Study Guide: A Minibinder for a Blue Copper Domain

The surface of the target that the binder covers is a group of loops. It offers the aromatic rings of F70 and F134, the imidazole of H132, the small polar S92, S93 and S133, and the negatively charged D75. The target is a Blue (Type 1) copper domain-containing protein from a Nitrospirota bacterium, and the sequence may be one domain of it. Proteins of this family typically carry electrons. The binder is a 64-residue minibinder with three helices. Structures and outcomes here are computed, not measured: plausible, but only predictions.

Target sequence: MKWLMVLILFPTLVFAGETCPQVGGQCREACAPDEAAEKGEFLDCTEKQQCCIPREASKILSIVVLIDQFAFSPDVIRIKAGTEVVWKNKDSSGHTVSAEDGSFNSGTITQGGEFKMKFTRPGTYTYTCDMHSFMSGRVVVE
Starting binder sequence: QYFAGMSEKEREQMLRAAQRAIRRARNNKRKRIRLIIKTARMLASAGDRKYYIRFIIFIIYNIL

The predicted pose of the binder on its target:
């Protein structure tokens, strides 16, 4: 239904000031068969154009790791490059997600808080909590 | 400091989580020793005498 599309057109945090290349697309009057039209307004597309992105790029890959009872669950995950990992803290105590190699640190994630990170480079990333060093996890990026 | 404001229930949960992590490291002696030392130092520095003693008893009877 044409009029319903206006009400649901922010599937991501796409702001009105973005350009189509910033989200991985190109402005076209009609998307190629292997492309999807990205919802939202783009500064560099004309009224007759829409932002076309590769169908694989329109899919957001994410996985959740819970922080509960002083543990990361699951404590080992295997993901493809480009996957977003979301840590959600269910404990009343604060925790961190701190890479052993120093490449990332969430800061304190309070109760009900989240930390999100997209892993783009293949490798193994071991992490701990700065306050509770017995808490450890591992992200294997392929 | 992380221990400030922790309830007895949270301290109990923390001790049990540390014990589980040490048990899961049974096939990696180096990691196991590291976890024992880090946990003992954490409990000692926090002034948690009750939980420190319980942790040492756990090590003696379940690990050694």
């Amino acid at each position: 239904m044409k009029w319903l599309m206006v009400l649901i057109l922010f599937p991501t945090l796409v702001f009105a000031g973005e350009t189509c290349p910033q989200v991985g697309g190109q402005c076209r009057e009609a998307c190629a068969p292997d492309e999807a039209a990205e919802k939202g307004e783009f500064l560099d597309c004309t009224e007759k154009q829409q932002c076309c992105i590769p169908r694989e790029a329109s899919k957001i890959l994410s996985i959740v790791v819970l922080i509960d009872q002083f543990a990361f669950s699951p404590d080992v995950i295997r993901i493809k490059a480009g996957t977003e990992v979301v840590w959600k803290n269910k404990d009343s105590s604060g925790h961190t997600v701190s890479a052993e190699d120093g490449s990332f640190n969430s800061g304190t994630i309070t109760q009900g808080g989240e930390f999100k990170m997209k892993f783009t480079r293949p490798g193994t990333y071991t992490y701990t909590c700065d306050m509770h060093s017995f808490m450890s996890g591992r992200v294997v990026v392929e | 400091q992380y221990f400030a404001g922790m309830s007895e229930k949270e301290r109990e949960q923390m001790l049990r989580a540390a014990q589980r992590a040490i048990r899961r490291a049974r096939n990696n002696k180096r990691k196991r020793i590291r976890l024992i030392i880090k946990t003992a130092r954490m409990l000692a520095s926090a002034g948690d005498r009750k939980y420190y003693i319980r942790f040492i008893i756990f090590i003696i009877y379940n690990i050694l």

Each round changes the running best, and its mutations are carried forward only if predicted binding improves. The starting binder has no settled modelled position on the target, so its contacts are unknown.

1. Q: What's the predicted binding outcome of M14F + R24K?
A: A reduction, so the start remains the running best. Both residues lie in helix 1. M14->F swaps a flexible greasy chain for a flat aromatic one, while R24->K keeps the positive charge. With no reliable placement before or after, the contacts cannot explain the loss, and neither mutation can be singled out.

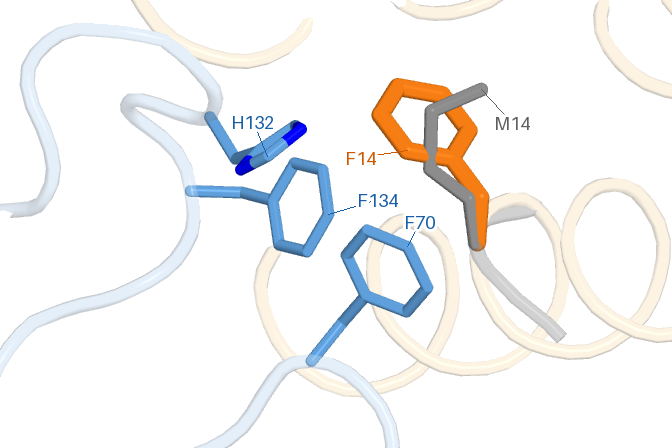
Close-up of M14F, with the old side chain gray, the new one orange and the target's F70, H132 and F134 blue. Throughout, dashed lines are the polar contacts of just the one model drawn; the text counts only contacts that most of the models share.

2. Q: For my report I need a short answer, if you would be so kind: what is the expected effect of E10F + M14Y + A18D + A21G on binding?
A: Expected to diminish binding, and the start stays. All four positions are in helix 1. The set removes a negative charge at 10, adds one at 18, puts a ring at 14 and trims 21 to glycine. Glycine tends to loosen helices, which may contribute, but the pose is uncertain and the effects cannot be separated.

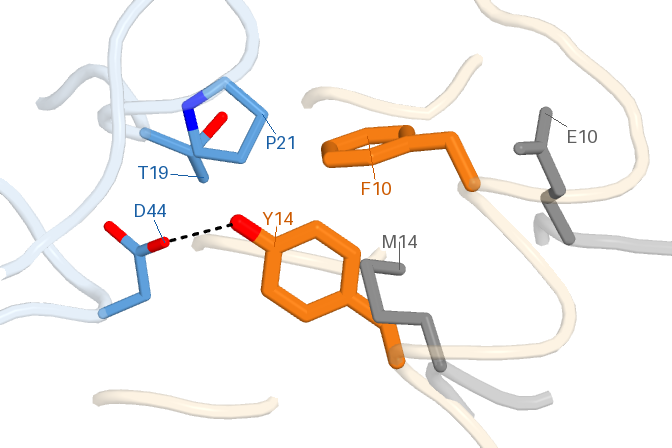
Close-up of M14Y and E10F, the old binder laid onto the new pose, with the target's T19, P21 and D44.

3. Q: Suppose Y2N + E10T + M14I + A18Y were introduced into the binder. What would happen to its binding?
A: It would probably weaken, so nothing is carried forward. Y2 is in the opening loop and the others are in helix 1. Y2->N gives up an aromatic ring, E10->T a charge, M14->I a flexible chain, and A18->Y replaces a tiny side chain with a large one. Again no dependable contacts exist to say which change matters.

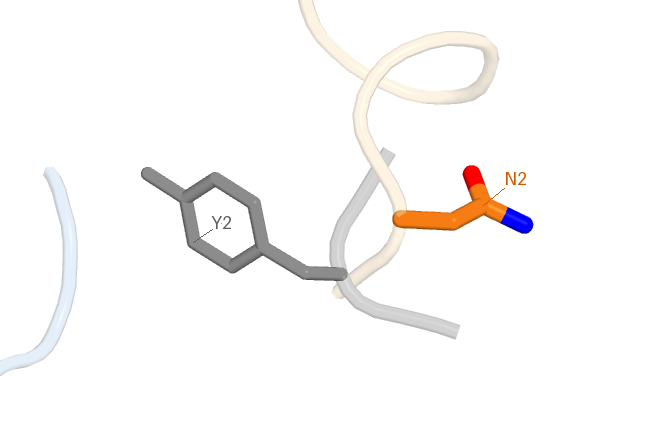
Close-up of Y2N, the old binder laid onto the new pose, with no target residue close enough to be drawn.

4. Q: Is binding impaired by E10Q + A17L + A18L + K38R?
A: Yes, impaired, by prediction; the start is retained. Positions 10, 17 and 18 are in helix 1, and 38 is in helix 2. E10->Q drops the charge but keeps the polarity, the two leucines add greasy bulk, and K38->R preserves a positive charge. The model does not place either version firmly, so the cause stays open.

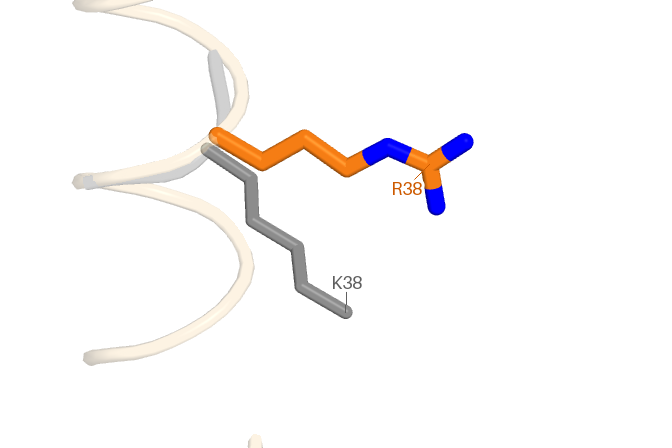
Close-up of K38R, the old binder laid onto the new pose, with no target residue close enough to be drawn.

5. Q: When comparing with the running best, could you kindly tell me if the E12R + M14Y + A17G version has improved predicted binding to the target?
A: No, binding is predicted to decline, and the start holds its place. All three mutations fall in helix 1: E12->R reverses a charge, M14->Y brings a ring with a polar hydroxyl, and A17->G removes the side chain. Without a trustworthy pose, no contact can be blamed.

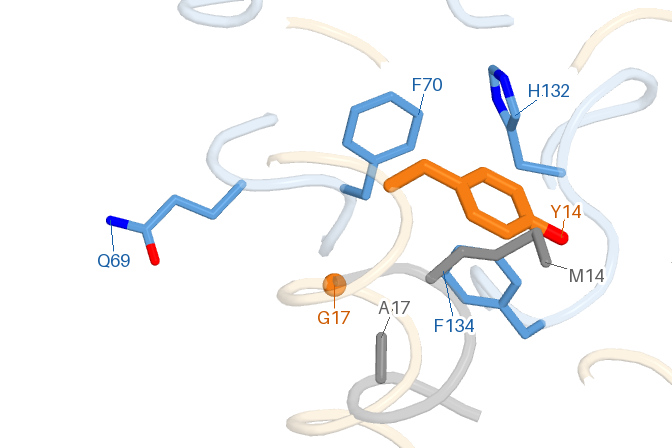
Close-up of M14Y and A17G, with the target's Q69, F70, H132 and F134.

6. Q: If R24K + T39V + Y51H were adopted, would it be worth keeping for binding purposes?
A: Yes, predicted binding improves with it, and all three mutations are carried forward. The binder now has a settled modelled position. In helix 1, K24 forms a salt bridge with the target's D75; in helix 2, V39 rests against F134; in helix 3, H51 has no lasting target contact. Valine is greasier than threonine, which plausibly suits F134. Credit is shared, since R24->K also featured in the losing round 1.

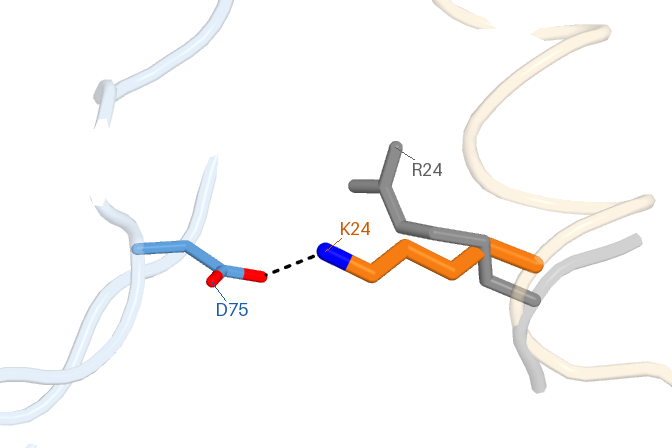
Close-up of R24K, with the target's D75.

7. Q: What's the predicted binding outcome of A17L + K24T + L35M?
A: A large reduction, so the round 6 design stays. In the running best, A17 in helix 1 lies against the target's F70 and F134, K24 pairs with D75, and L35 in helix 2 meets F134. The variant loses its settled pose. Threonine has no charge to offer D75, a likely part of the loss, though the other two mutations may share it.

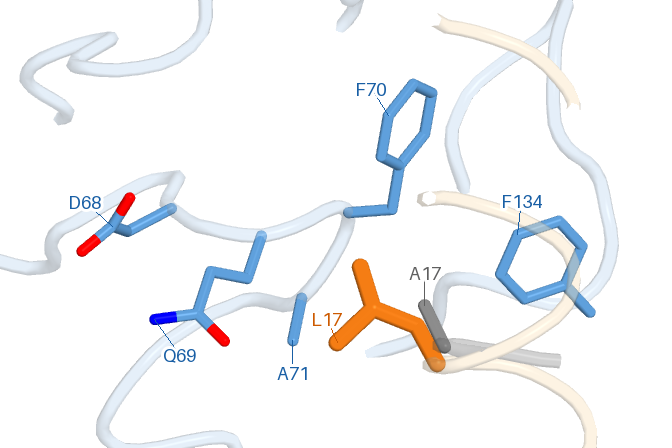
Close-up of A17L, the variant laid onto the earlier design's pose, with the target's D68, Q69, F70, A71 and F134.

8. Q: For my report I need a short answer, if you would be so kind: what is the expected effect of K24L + K38R + M42Y on binding?
A: Expected to diminish binding greatly; the running best is unchanged. Before the change, K24 makes its salt bridge with the target's D75, while K38 and M42, both in helix 2, touch S133 and F134 respectively. None of these contacts can be confirmed afterwards. Leucine at 24 cannot form a salt bridge, which probably hurts, but the round does not isolate it.

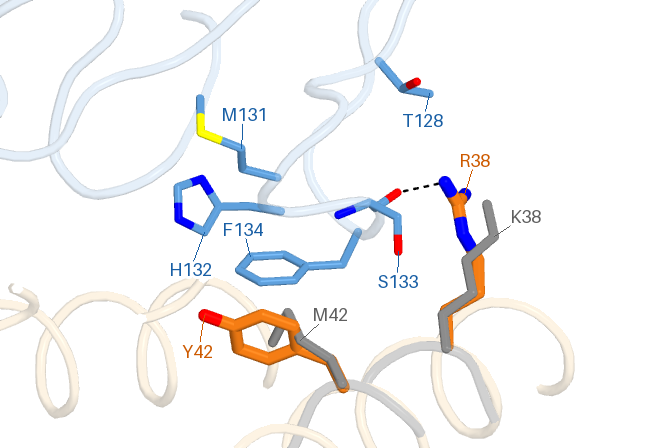
Close-up of K38R and M42Y, with the target's T128, M131, H132, S133 and F134.

9. Q: Suppose M6V + E10H + A17W + V39I were introduced into the binder. What would happen to its binding?
A: It would probably weaken by a wide margin, so the round 6 design is kept. There, loop residue M6 covers the target's F70, E10 hydrogen-bonds to S92 and S93, A17 sits by F70 and F134, and V39 touches F134. The variant has no reliable pose. Tryptophan is far bulkier than alanine and may crowd position 17, though any of the four could contribute.

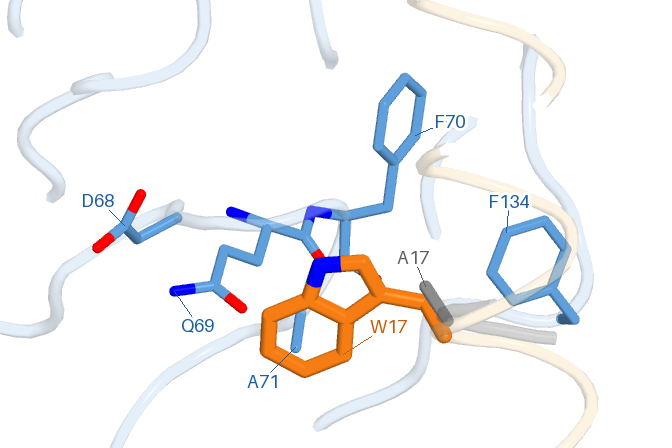
Close-up of A17W, the variant laid onto the earlier design's pose, with the target's D68, Q69, F70, A71 and F134.

10. Q: Is binding impaired by F3Y + E10K + M14N + L35I?
A: Yes, impaired, according to the model, and nothing is kept. F3, in the loop, had no steady target contact. E10 held S92 and S93, M14 lay against F70, H132 and F134, and L35 met F134. The new pose is unsettled. Asparagine is polar and short, a likely poor match for the target's aromatic patch, but the losses cannot be divided among the mutations.

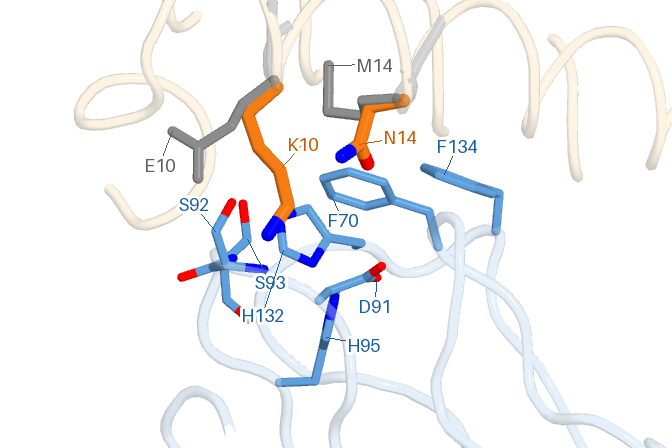
Close-up of M14N and E10K, the variant laid onto the earlier design's pose, with the target's F70, D91, S92, S93, H95, H132 and F134.

11. Q: When comparing with the running best, could you kindly tell me if the M14F + L35H version has improved predicted binding to the target?
A: No, binding is predicted to decline sharply, so M14 and L35 remain. M14 touches the target's F70, H132 and F134, and L35 touches F134. Phenylalanine is still greasy, while histidine is more polar than leucine. With the variant's pose uncertain, the contacts do not explain so large a drop.

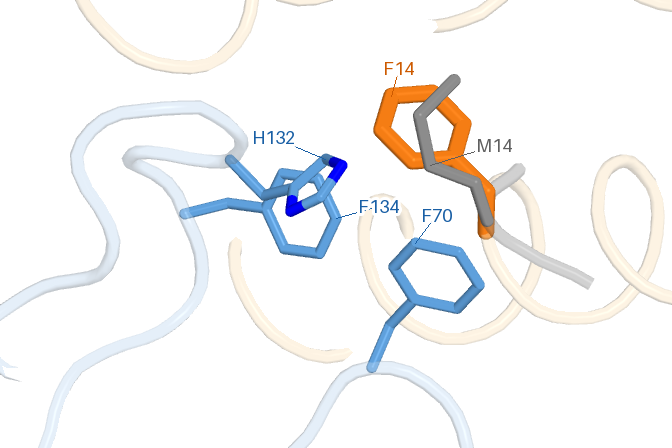
Close-up of M14F, with the target's F70, H132 and F134.

12. Q: If M14F + A17G + L35H + K38F were adopted, would it be worth keeping for binding purposes?
A: Yes, predicted binding improves with it, and all four mutations are carried forward. F14 keeps M14's contacts with the target's F70, H132 and F134, and H35 still meets F134. G17 only grazes Q69, F70 and F134, while F38 extends K38's contact with S133 to H132 and F134. Elsewhere, A21 gains F134 and M42 loses it. Round 11 tested M14F + L35H alone and fell, so adding A17G and K38F together makes the difference. An aromatic ring at 38 plausibly suits this patch better than a charge, but the two additions are not separated.

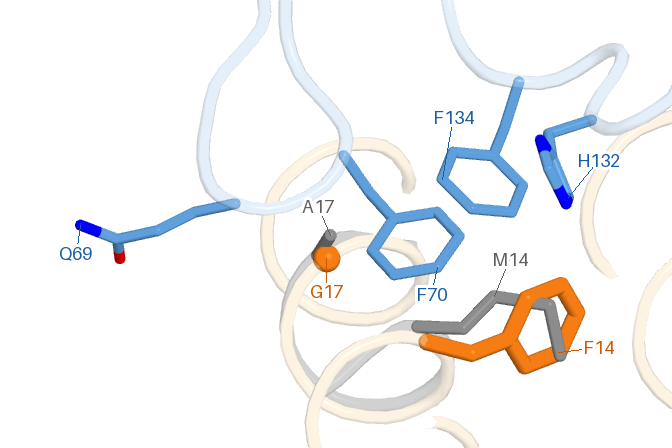
Close-up of M14F and A17G, with the target's Q69, F70, H132 and F134.

13. Q: What's the predicted binding outcome of Q1E + E10I + F14M + F38Y?
A: A large reduction, so the round 12 design stays. Q1, in the loop, had no steady contact; E10 bonded to the target's S92 and S93; F14 lay against F70, H132 and F134; and F38 covered H132, S133 and F134. The variant has no firm pose. Isoleucine's side chain cannot hydrogen-bond to the serines, a probable cost, though not the only candidate.

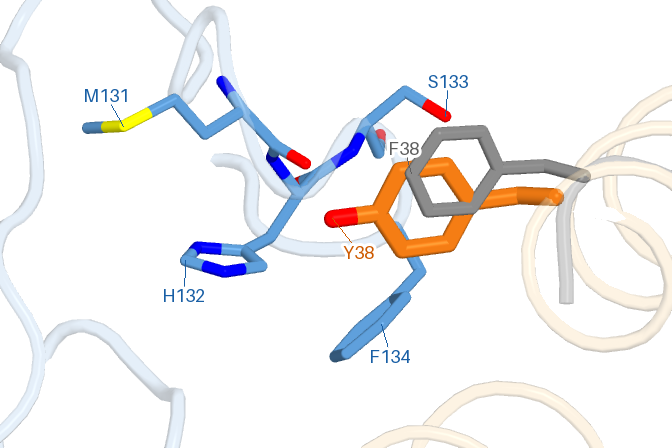
Close-up of F38Y, the variant laid onto the earlier design's pose, with the target's M131, H132, S133 and F134.

14. Q: For my report I need a short answer, if you would be so kind: what is the expected effect of E10F + R20E + H35F on binding?
A: Expected to diminish binding greatly, and the running best stands. E10 reached the target's S92 and S93, the side chain of R20 in helix 1 hydrogen-bonded to the backbone of Q69, and H35 touched F134. These contacts are no longer supported by a dependable pose. R20->E reverses the charge of a side chain in use, which may be costly, but the mutations came together.

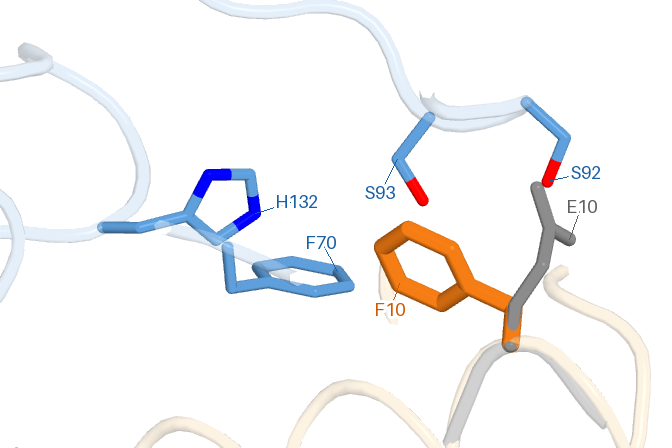
Close-up of E10F, the variant laid onto the earlier design's pose, with the target's F70, S92, S93 and H132.

15. Q: Suppose S7N + L43M were introduced into the binder. What would happen to its binding?
A: It would likely improve by a wide margin, and both mutations are carried forward. Neither position, 7 in the loop or 43 in helix 2, has a steady target contact before or after. The gains appear elsewhere: Q1's backbone hydrogen-bonds to the target's H132, and M6 now touches H132 as well as F70. The effect may therefore be indirect, but the contacts do not show how it arises.

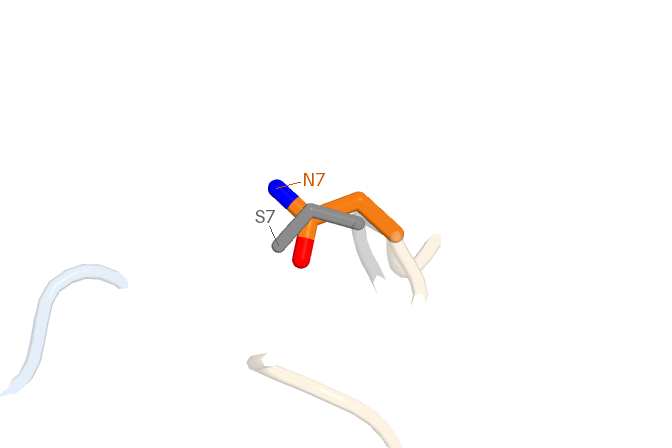
Close-up of S7N, with no target residue close enough to be drawn.

16. Q: Is binding impaired by M6L + I63V?
A: Not at all; it's predicted to be enhanced, and both mutations are carried forward. In the loop, L6 keeps M6's contact with the target's F70 but gives up H132. In helix 3, position 63 has no steady contact either way. Leucine is still greasy, so it suits F70, yet the contacts alone do not explain the gain.

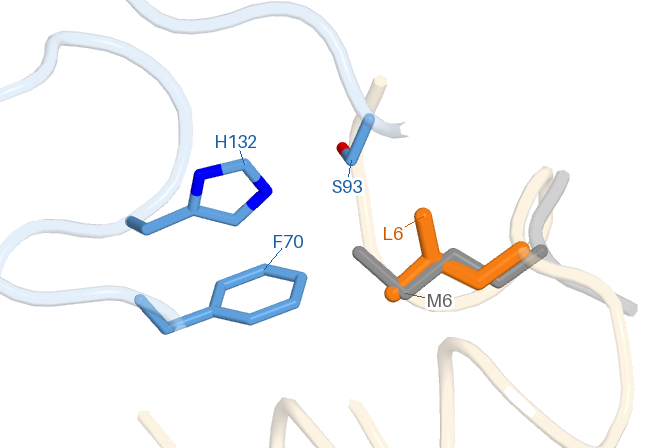
Close-up of M6L, with the target's F70, S93 and H132.

17. Q: When comparing with the running best, could you kindly tell me if the E10N + G17T + A18M version has improved predicted binding to the target?
A: No, binding is predicted to decline sharply, and none of the three is kept. Beforehand, E10 hydrogen-bonds to the target's S92, G17 lies lightly beside Q69, F70 and F134, and A18 rests against F134. The variant has no settled pose. Threonine and methionine are larger than the residues they replace, so crowding is plausible, but E10->N may matter too.

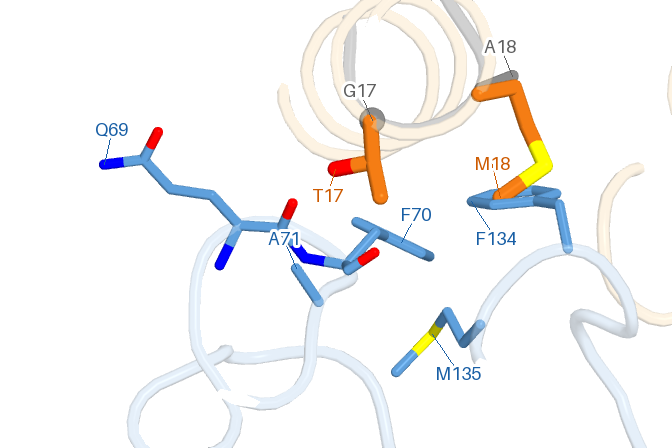
Close-up of G17T and A18M, the variant laid onto the earlier design's pose, with the target's Q69, F70, A71, F134 and M135.

The overall best is the round 16 design, predicted to bind far better than the start, with a confident modelled interface.

Final binder sequence: QYFAGLNEKEREQFLRGAQRAIRKARNNKRKRIRHIIFVARMMASAGDRKHYIRFIIFIIYNVL

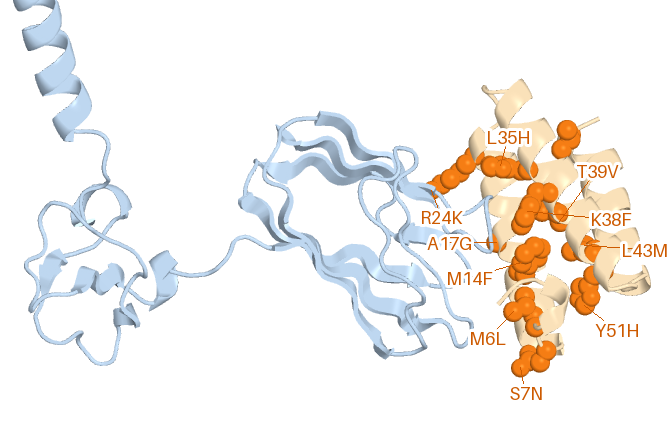
The whole final complex, target pale blue and binder pale orange, with the side chains that differ from the start as orange spheres.

What does this target want from a binder? The predictions favor greasy or aromatic side chains over its F70, H132 and F134: F14 and F38 at the center, with L6 on F70 and V39 on F134. F14 needs the right company, since M14F lost in rounds 1 and 11 and won only in round 12. H35 also meets F134, but it too won only in that larger set.

Around this patch, the predictions favor small residues where helix 1 runs close: G17, A18 and A21. Every larger replacement tried at 17 or 18 came with a loss, although G17 itself also appeared in a losing set.

Polar and charged residues are favored at the edges. K24 pairs with D75, and both uncharged replacements coincided with large losses. E10 bonds to S92, and no substitute tried there was kept. R20 holds the backbone of Q69, and reversing its charge accompanied another large loss. Q1 adds a backbone hydrogen bond to H132.

The predictions therefore advise against bulk at 17 and 18, loss of charge at 24, and casual changes at 10. Most mutations were tested in groups, so these are leanings, not proofs. Round 15 adds a caution: residues that never touch the target can still accompany a large predicted gain.